# Fitting a minibinder to Verrucomicrobium adenylyl-sulfate kinase

The chemical problem at this site is that greasy and charged groups sit side by side. On adenylyl-sulfate kinase from Verrucomicrobium, the surface in question mixes phenylalanine, leucine and valine with glutamate, arginine and lysine. A binder has to cover nonpolar surface without stranding a charge away from water or a partner.

The target sequence is: MTACSSCPPPSAHSSQPVYWFYGRSGAGKTTLLWEVAARLEERGRKVFCLDGDELRRGLCRDLGFTEEHRNENHRRAAEVAGLAAQQGLTVLVATMAPRAAYRDAVAAVLGQRLRWFYVNASLETCCRRDPKGLYQRPSGAGHPQDVPFEPPAGEHLHVTLNTEETSIASCVAIALEQIAREECSADGVEVSP

The starting design, a 63-residue minibinder, is: MKLTEKEQIKRLNQIFIDYSEEFGDFDKEPLSREELRAFLEKRGFEDPEIIVDLLEKIQKKLQ

Co-folded model of the target and the binder:
């Protein structure tokens, strides 16, 4: 980041990318989100973080766990993230996004602003970690396996962060490097919707 | 208590939770700009113009 001497800093009015961490519950999304946010804040960024669990306590409190409601949950998160990015905030989002349809709904809202960070760990590892206790919930009550996790496809794979095989510090470094690359590109090109 | 702009941004998710508890669904129970400011100032947001602007836009977008 500090080594990129040929890139101007982002302006307050530039379109900021939205960095969306997704993957199985227990894969490390929340840890990575907050570690990346902390490092970006140390570099002077105004960082807005949007966590899927918090959404259901407020913005998405009216939404249950039907397919339609899960899709609407993602759509609302994308709309808020996009508006925050338009205000010049650096936006990081973390949700499970287990279905390609949900990922497509997010992309339809965010367009070229969207950057996917796939947080990859096996189901076995995620169940063993279970840091939020969600795998202990009854079926149909927000259990992570209530919706099968569809393998990501090419249009949903910008960066893969393998938390099972790579340290958190290394995954954070990979994410920060990609964010720096995106900001250099964004500042050099005016983006119109 | 007075919150810096950085702290205000970090608390935005909590604002949605607090709103829901006090007023109901954010997209169905919108507040005026003045009401949004008052709601935020009650929670220690000092000069919350960025957050007020953002919330106002979100209310309109989600209708």
């Amino acid at each position: 980041m500090t080594a990129c001497s040929s890139c101007p800093p982002p302006s307050a009015h530039s379109s900021q990318p939205v960095y969306w961490f997704y993957g199985r519950s227990g894969a490390g999304k929340t840890t990575l989100l907050w570690e990346v946010a902390a490092r970006l804040e140390e570099r002077g960024r105004k960082v807005f973080c949007l966590d899927g669990d918090e959404l259901r306590r407020g913005l998405c409190r009216d939404l249950g766990f039907t397919e339609e409601h899960r899709n609407e949950n993602h759509r609302r998160a994308a709309e808020v993230a996009g508006l925050a990015a338009q205000q010049g905030l650096t936006v990081l989002v973390a949700t499970m996004a287990p279905r390609a349809a949900y990922r497509d709904a997010v992309a339809a809202v965010l367009g070229q602003r969207l950057r996917w960070f796939y947080v990859n760990a096996s189901l076995e590892t995620c169940c063993r970690r279970d840091p939020k206790g969600l795998y202990q919930r009854p079926s149909g009550a927000g259990h992570p396996q209530d919706v099968p996790f569809e393998p990501p496809a090419g249009e949903h794979l910008h960066v893969t962060l393998n938390t099972e095989e790579t340290s958190i510090a290394s995954c954070v470094a990979i994410a920060l490097e990609q964010i720096a690359r995106e900001e250099c590109s964004a500042d050099g090109v005016e983006v119109s919707p | 208590m007075k919150l810096t702009e950085k702290e205000q941004i970090k608390r935005l998710n909590q604002i949605f939770i607090d709103y829901s508890e006090e007023f109901g669904d954010f997209d169905k129970e919108p507040l005026s700009r003045e009401e949004l400011r008052a709601f935020l100032e009650k929670r220690g947001f000092e000069d919350p113009e960025i957050i007020v602007d953002l919330l106002e836009k979100i209310q309109k977008k989600l209708q």

All structures and binding outcomes here are computed, and no affinity measurement backs them. Each step makes one or more replacements in the binder and is compared with the best design so far.

## The central patch and its flanking loop

Step 1 is N13M in binder helix 1, and predicted affinity stays about the same. N13 hydrogen-bonds to the backbone of target C49 and touches E54. Methionine gives up that bond but reaches target F48, L50 and L55 as well as E54. The added nonpolar contact may simply offset the lost polar one. N13 stays.

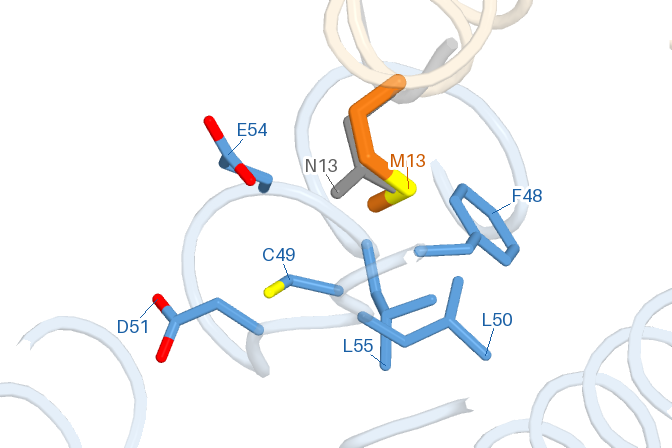
N13M beside target F48, C49, L50, E54 and L55, with the old side chain gray, the new one orange and target residues blue, as in all close-ups. The close-ups each come from a single predicted structure, whose polar contacts are dashed; only those that persist from model to model count as bonds in the text.

With F16N in step 2, predicted affinity decreases. The helix 1 phenylalanine lies against target G58 and V80, whereas the asparagine variant cannot be placed reliably. Glycine leaves room for a broad ring and valine offers it a greasy partner, so a small amide is probably a poor substitute. F16 is kept.

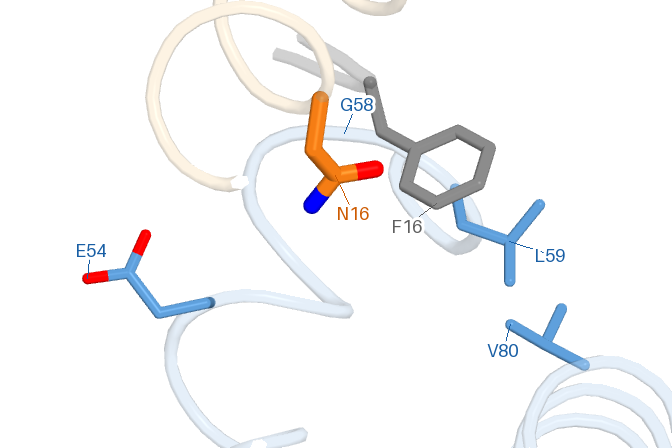
F16N laid onto the earlier design's pose, near target G58, L59 and V80.

Step 3 tries I58S in helix 3, and predicted affinity decreases. I58 meets target V80 from another part of the binder. The serine variant has no trustworthy bound arrangement, but a short hydroxyl side chain would be expected to leave that valine poorly covered. Isoleucine remains.

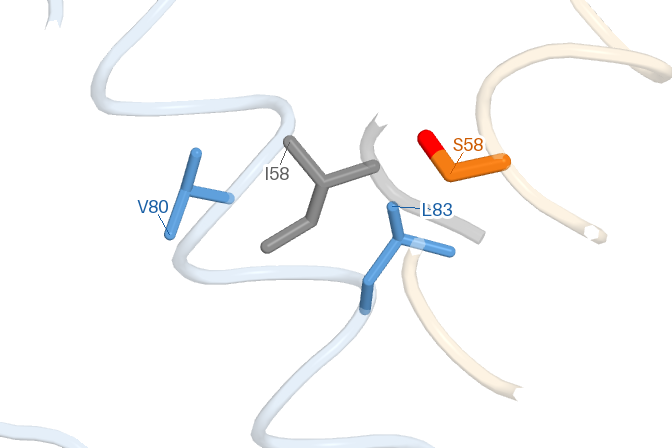
I58S superimposed on the earlier design's pose, with target V80 and L83.

F26T, in step 4, decreases predicted affinity. F26 extends from a binder loop to rest on target L59, and with threonine the complex is uncertain. Threonine likely lacks the reach and nonpolar area to do the same job, so the ring stays.

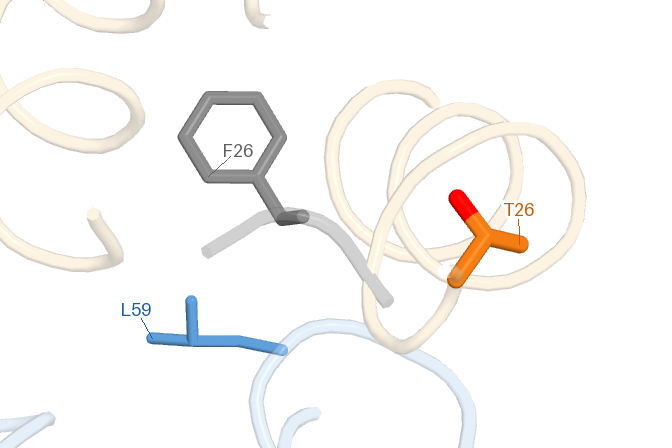
F26T overlaid on the earlier design's pose, next to target L59.

## Helix 1 along the target strand

Step 5 makes L12F, with little change in predicted affinity. L12 sits against F48 on the target strand. Phenylalanine could in principle pair with that ring, but its placement is too uncertain to show this or to explain the tie. L12 is retained.

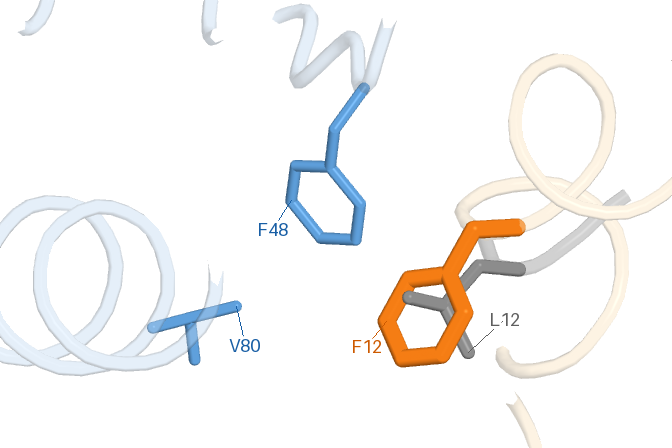
L12F with target F48 and V80.

Predicted affinity increases with K10R in step 6. Both lysine and arginine form a salt bridge with E41 on a target helix, so the contacts alone do not explain the gain. Arginine's flat guanidinium group may meet the carboxylate with better geometry. R10 joins the best design so far.

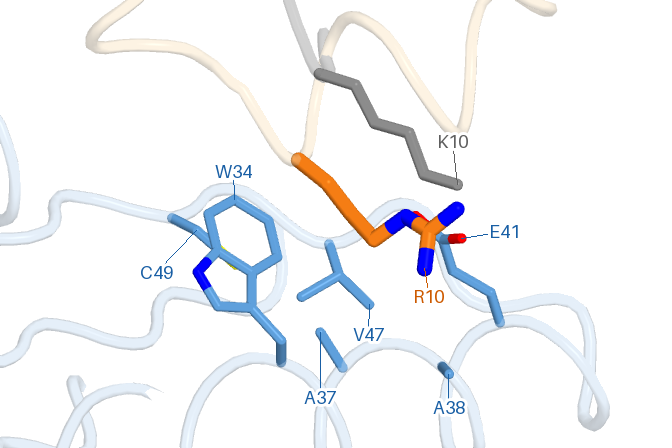
K10R near target W34, A37, A38 and E41.

Step 7 introduces N13P, and predicted affinity increases. In the R10 design, N13 touches only target E54. Proline holds that contact and adds target F48. Elsewhere, binder L62 picks up target L59 while binder F16 loses target V80.

Proline usually disrupts helices because it has no backbone NH to donate. Here its compact ring, or a local bend, may help helix 1 settle against the target. P13 is carried forward.

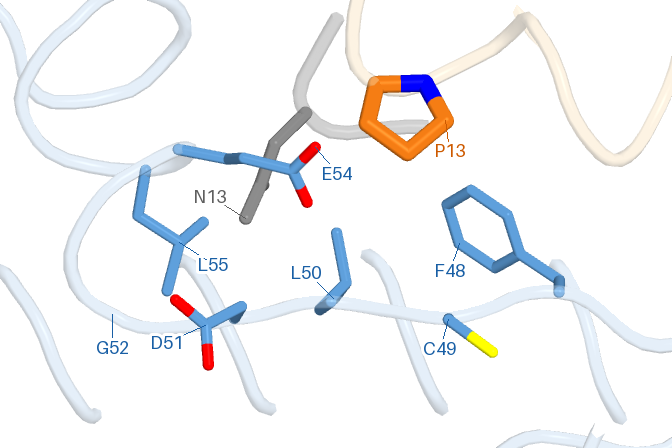
N13P among target F48, C49, L50 and E54.

Step 8 combines I9L, R10K and F45W, and predicted affinity decreases sharply. Beforehand, I9 nestles among target K46, F48 and L89, R10 pairs with target E41, and the binder's loop residue F45 has no lasting target contact. Afterward, no dependable complex emerges.

R10K undoes an earlier gain, leucine branches differently from isoleucine, and tryptophan could disturb the binder's fold. The loss cannot be assigned to any one of these, and all three are dropped.

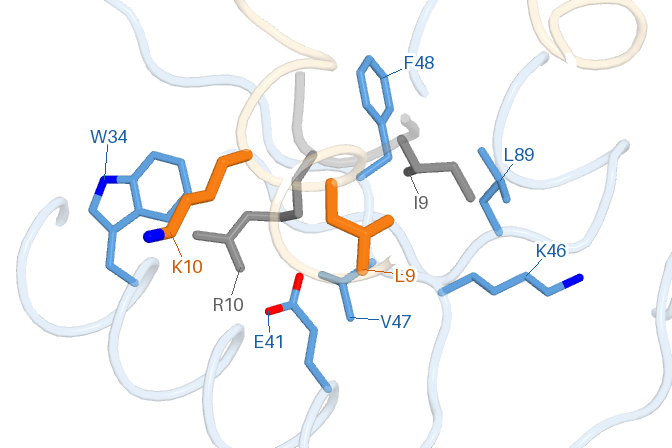
I9L and R10K laid onto the earlier design's pose, near target E41, K46, F48 and L89.

## The ends of helix 3 and the polar rim

In step 9, I50M increases predicted affinity. Early in helix 3, I50 only grazes target Q87, and methionine brushes both Q87 and L89. Its longer, flexible chain may suit this edge, though such light contacts are a thin explanation. M50 is adopted.

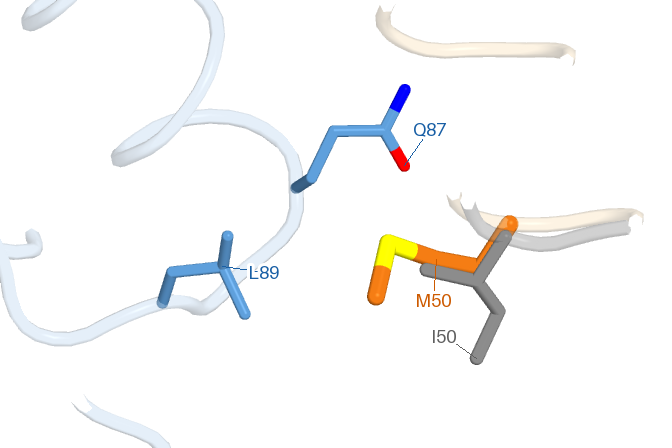
I50M beside target Q87 and L89.

L62K follows in step 10, bringing a large decrease in predicted affinity. L62, at the far end of helix 3, lies against target L59, R76 and E79. Lysine loses those contacts and puts a positive charge close to R76, which probably repels it.

Binder F16 gains target F48, L50 and V80, but binder I58 loses target L83, and the salt bridge from binder K28 to target D62 disappears. L62 stays.

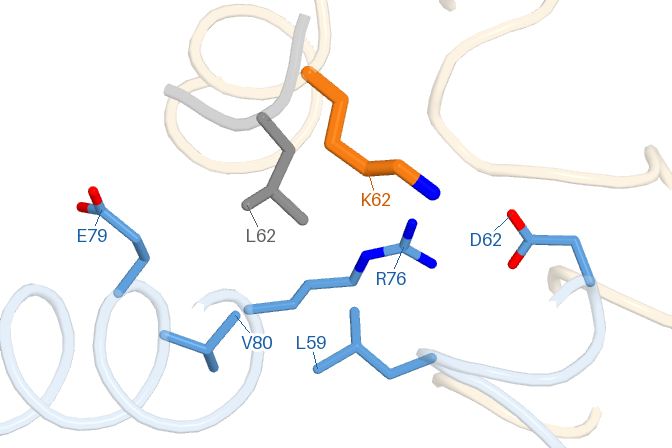
L62K with target L59, R76, E79 and V80.

Step 11 brings K6Q, S20V and D25S together, and predicted affinity increases. In helix 1, K6 merely rests against target E41, while Q6 hydrogen-bonds to it and to the backbone of target V47, and also touches K46. S20 skims target R57, G58 and R61, whereas V20 sits firmly against G58 and R61. In the loop, D25 lies close to the like charge of target D62, and S25 makes no persistent contact.

Around them, binder F16 gains target F48 and V80, and binder P13 shifts from target F48 to E54. The K28 salt bridge and the contact between I58 and target L83 are lost. New hydrogen bonds, closer packing and relief of repulsion are all plausible causes, but none is tested alone. All three replacements are carried forward.

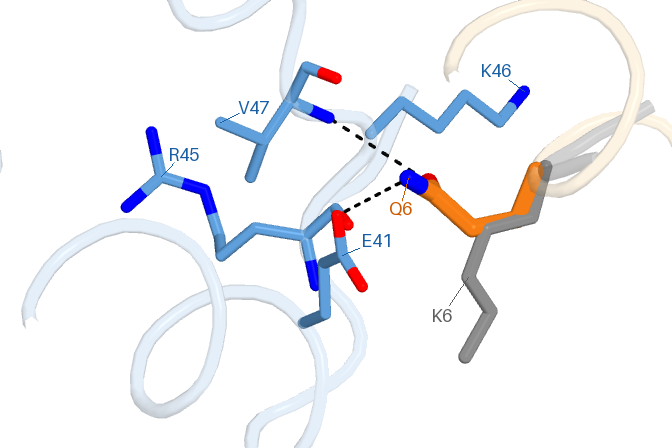
K6Q near target E41, R45, K46 and V47.

## Helix 3 against the target helix

For K61F in step 12, predicted affinity decreases. K61 lays its hydrocarbon stem along target E79 and L83 and ends in a salt bridge with E79. Phenylalanine touches target R76, E79 and V80 but cannot pair with the charge. Binder M50 and L54 also lose their backbone hydrogen bonds to target Q87, and L54 leaves target A84, suggesting that the helix sits differently. K61 is kept.

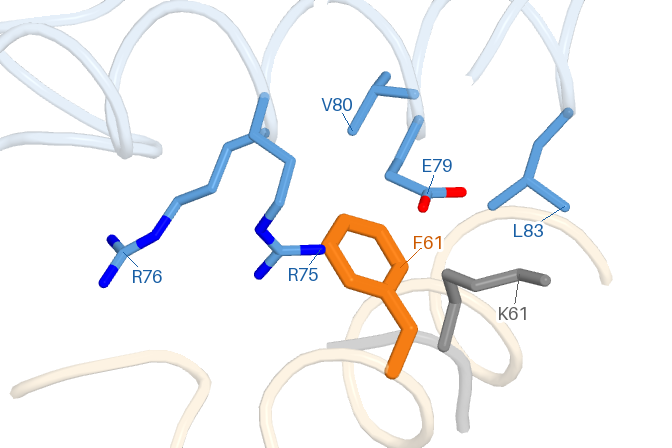
K61F beside target R76, E79, V80 and L83.

Step 13, L54M, decreases predicted affinity. L54 fits against target L83, A84 and Q87, with a backbone hydrogen bond to Q87. Methionine retains only A84. The bond from binder M50 to Q87 goes too, as does the packing of binder K61 against target E79. Leucine's branched shape seems to matter beyond its greasiness, and it stays.

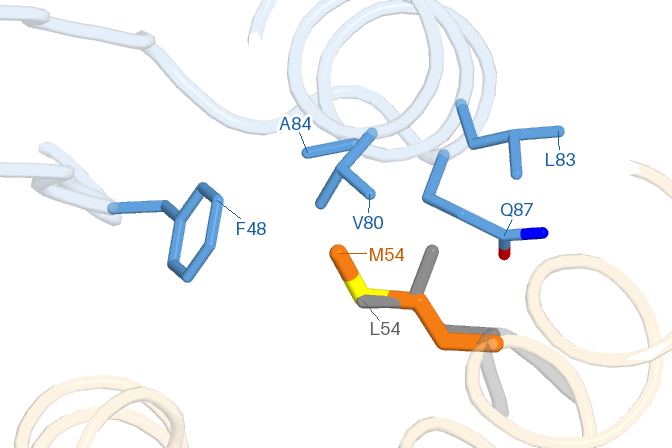
L54M among target V80, L83, A84 and Q87.

## Positions away from the target

Step 14 groups L36I and E41I in binder helix 2 with E46T in the following loop, and predicted affinity is essentially unchanged. None of these positions contacts the target consistently before or after, which fits the neutral result. The set is not adopted.

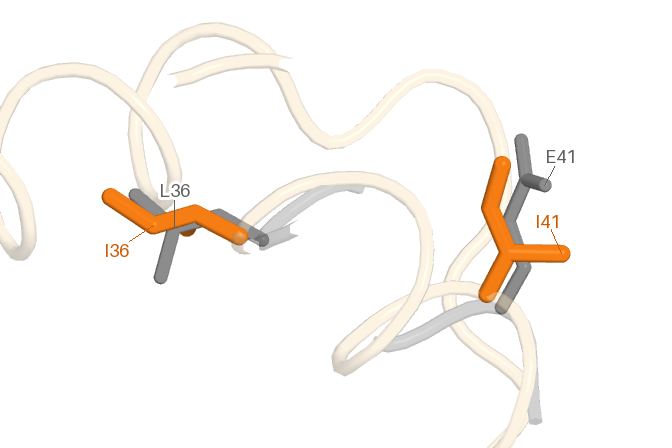
Binder replacements L36I and E41I, with no target residue close enough to draw.

Predicted affinity holds about level with E56N in step 15. Although this position is in helix 3, neither glutamate nor asparagine engages the target, so removing the charge appears to matter little. E56 remains.

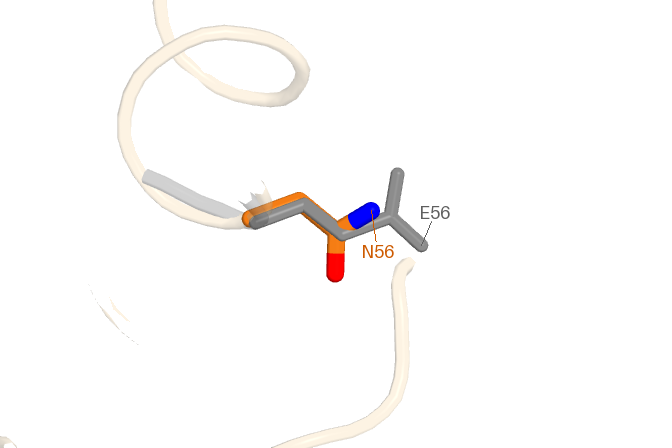
E56N, with no target residue near enough to be shown.

## The contact face of helix 1

Step 16 is I17T, which leaves predicted affinity about where it was. I17 leans on target R57 and G58. Threonine loses G58 but still touches R57 and hydrogen-bonds to its backbone. This looks like an even trade of nonpolar contact for a polar bond, and I17 is retained.

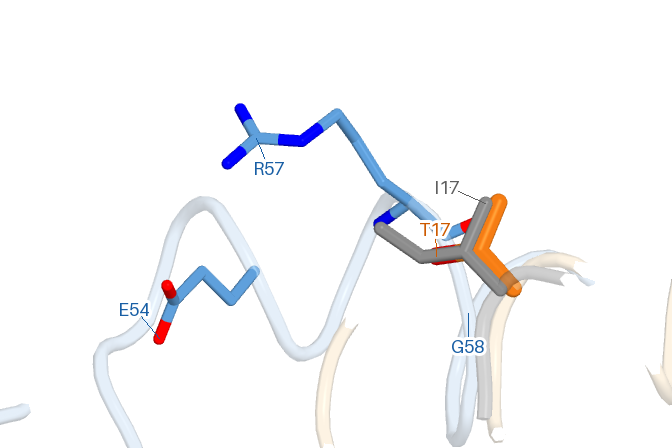
I17T near target E54, R57 and G58.

With I9Y in step 17, predicted affinity decreases. Tyrosine keeps isoleucine's contacts with target K46 and L89 but loses F48, and binder E5 stops resting against K46. Binder P13 gains target F48 and binder M50 gains target Q87, apparently without making up the difference. The ring may be too bulky for the space, so I9 stays.

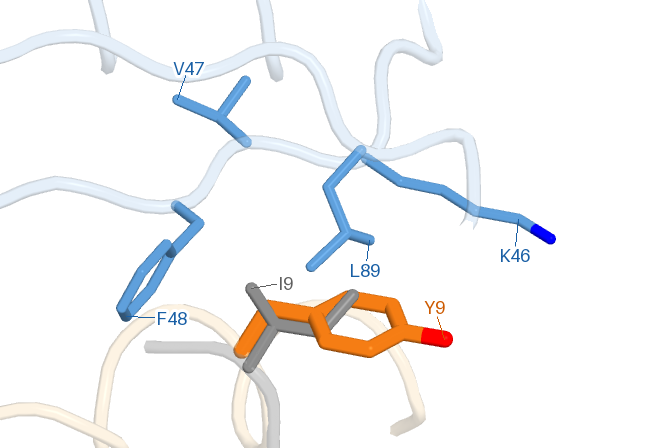
I9Y with target K46, V47, F48 and L89.

Step 18 tries P13I, and predicted affinity decreases steeply. P13 touches target E54, while the isoleucine variant yields no credible placement. Methionine roughly matches asparagine here in an earlier design, so nonpolar character alone does not explain proline's advantage. Its ring shape or backbone constraint is a likelier reason, and isoleucine's branch near the backbone may crowd the site. P13 is kept.

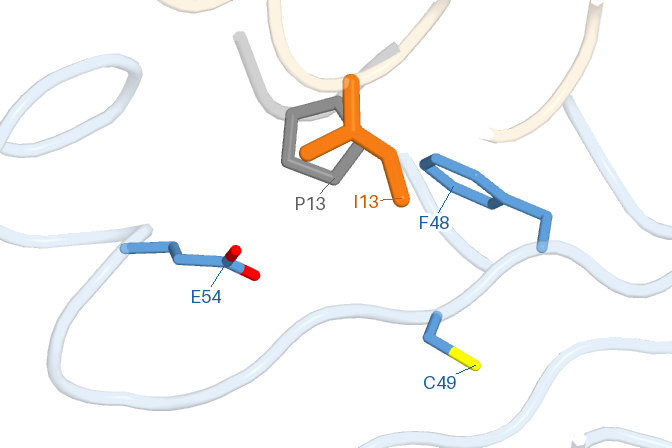
P13I laid onto the earlier design's pose, near target F48, C49 and E54.

## What this target wants from a binder

The best design overall is the one from step 11, carrying K6Q, K10R, N13P, S20V, D25S and I50M. Its predicted affinity is far higher than that of the start, and its interface is modelled with confidence.

Its sequence is: MKLTEQEQIRRLPQIFIDYVEEFGSFDKEPLSREELRAFLEKRGFEDPEMIVDLLEKIQKKLQ

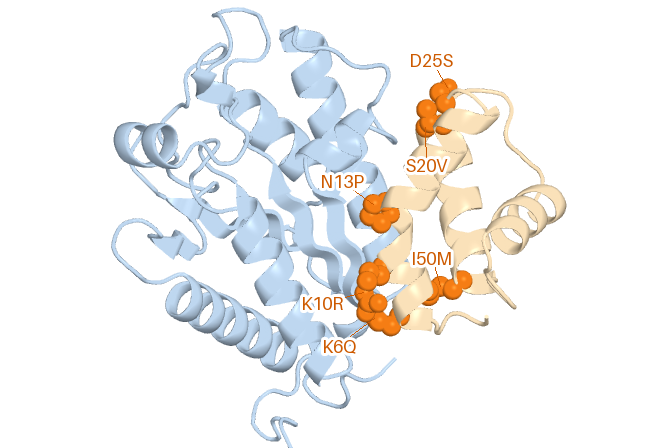
The whole final complex, with the target pale blue, the binder pale orange and side chains that differ from the start as orange spheres.

The predictions favor a well-fitted nonpolar center. In binder helix 1, I9 and L12 cover target F48, F16 spans target F48, L50 and V80, and proline is the preferred residue among those tried at 13. Loop residue F26 covers target L59. In helix 3, L54 and I58 meet the target surface around V80, L83 and A84, with M50 at the edge by Q87 and L89.

At the rim, they favor matched polar partners: binder R10 with target E41, binder K61 with target E79, and the untested pairing of binder E5 with target K46. Q6, V20 and S25 are supported only as a group. Position 17 accepts isoleucine or threonine, and the changes tried away from the interface make little difference, with F45W left unresolved.

The predictions argue against small polar residues at 16, 26 and 58, tyrosine at 9, isoleucine at 13, methionine at 54 and phenylalanine at 61. They also favor keeping leucine at 62, where lysine brings a positive charge up against target R76.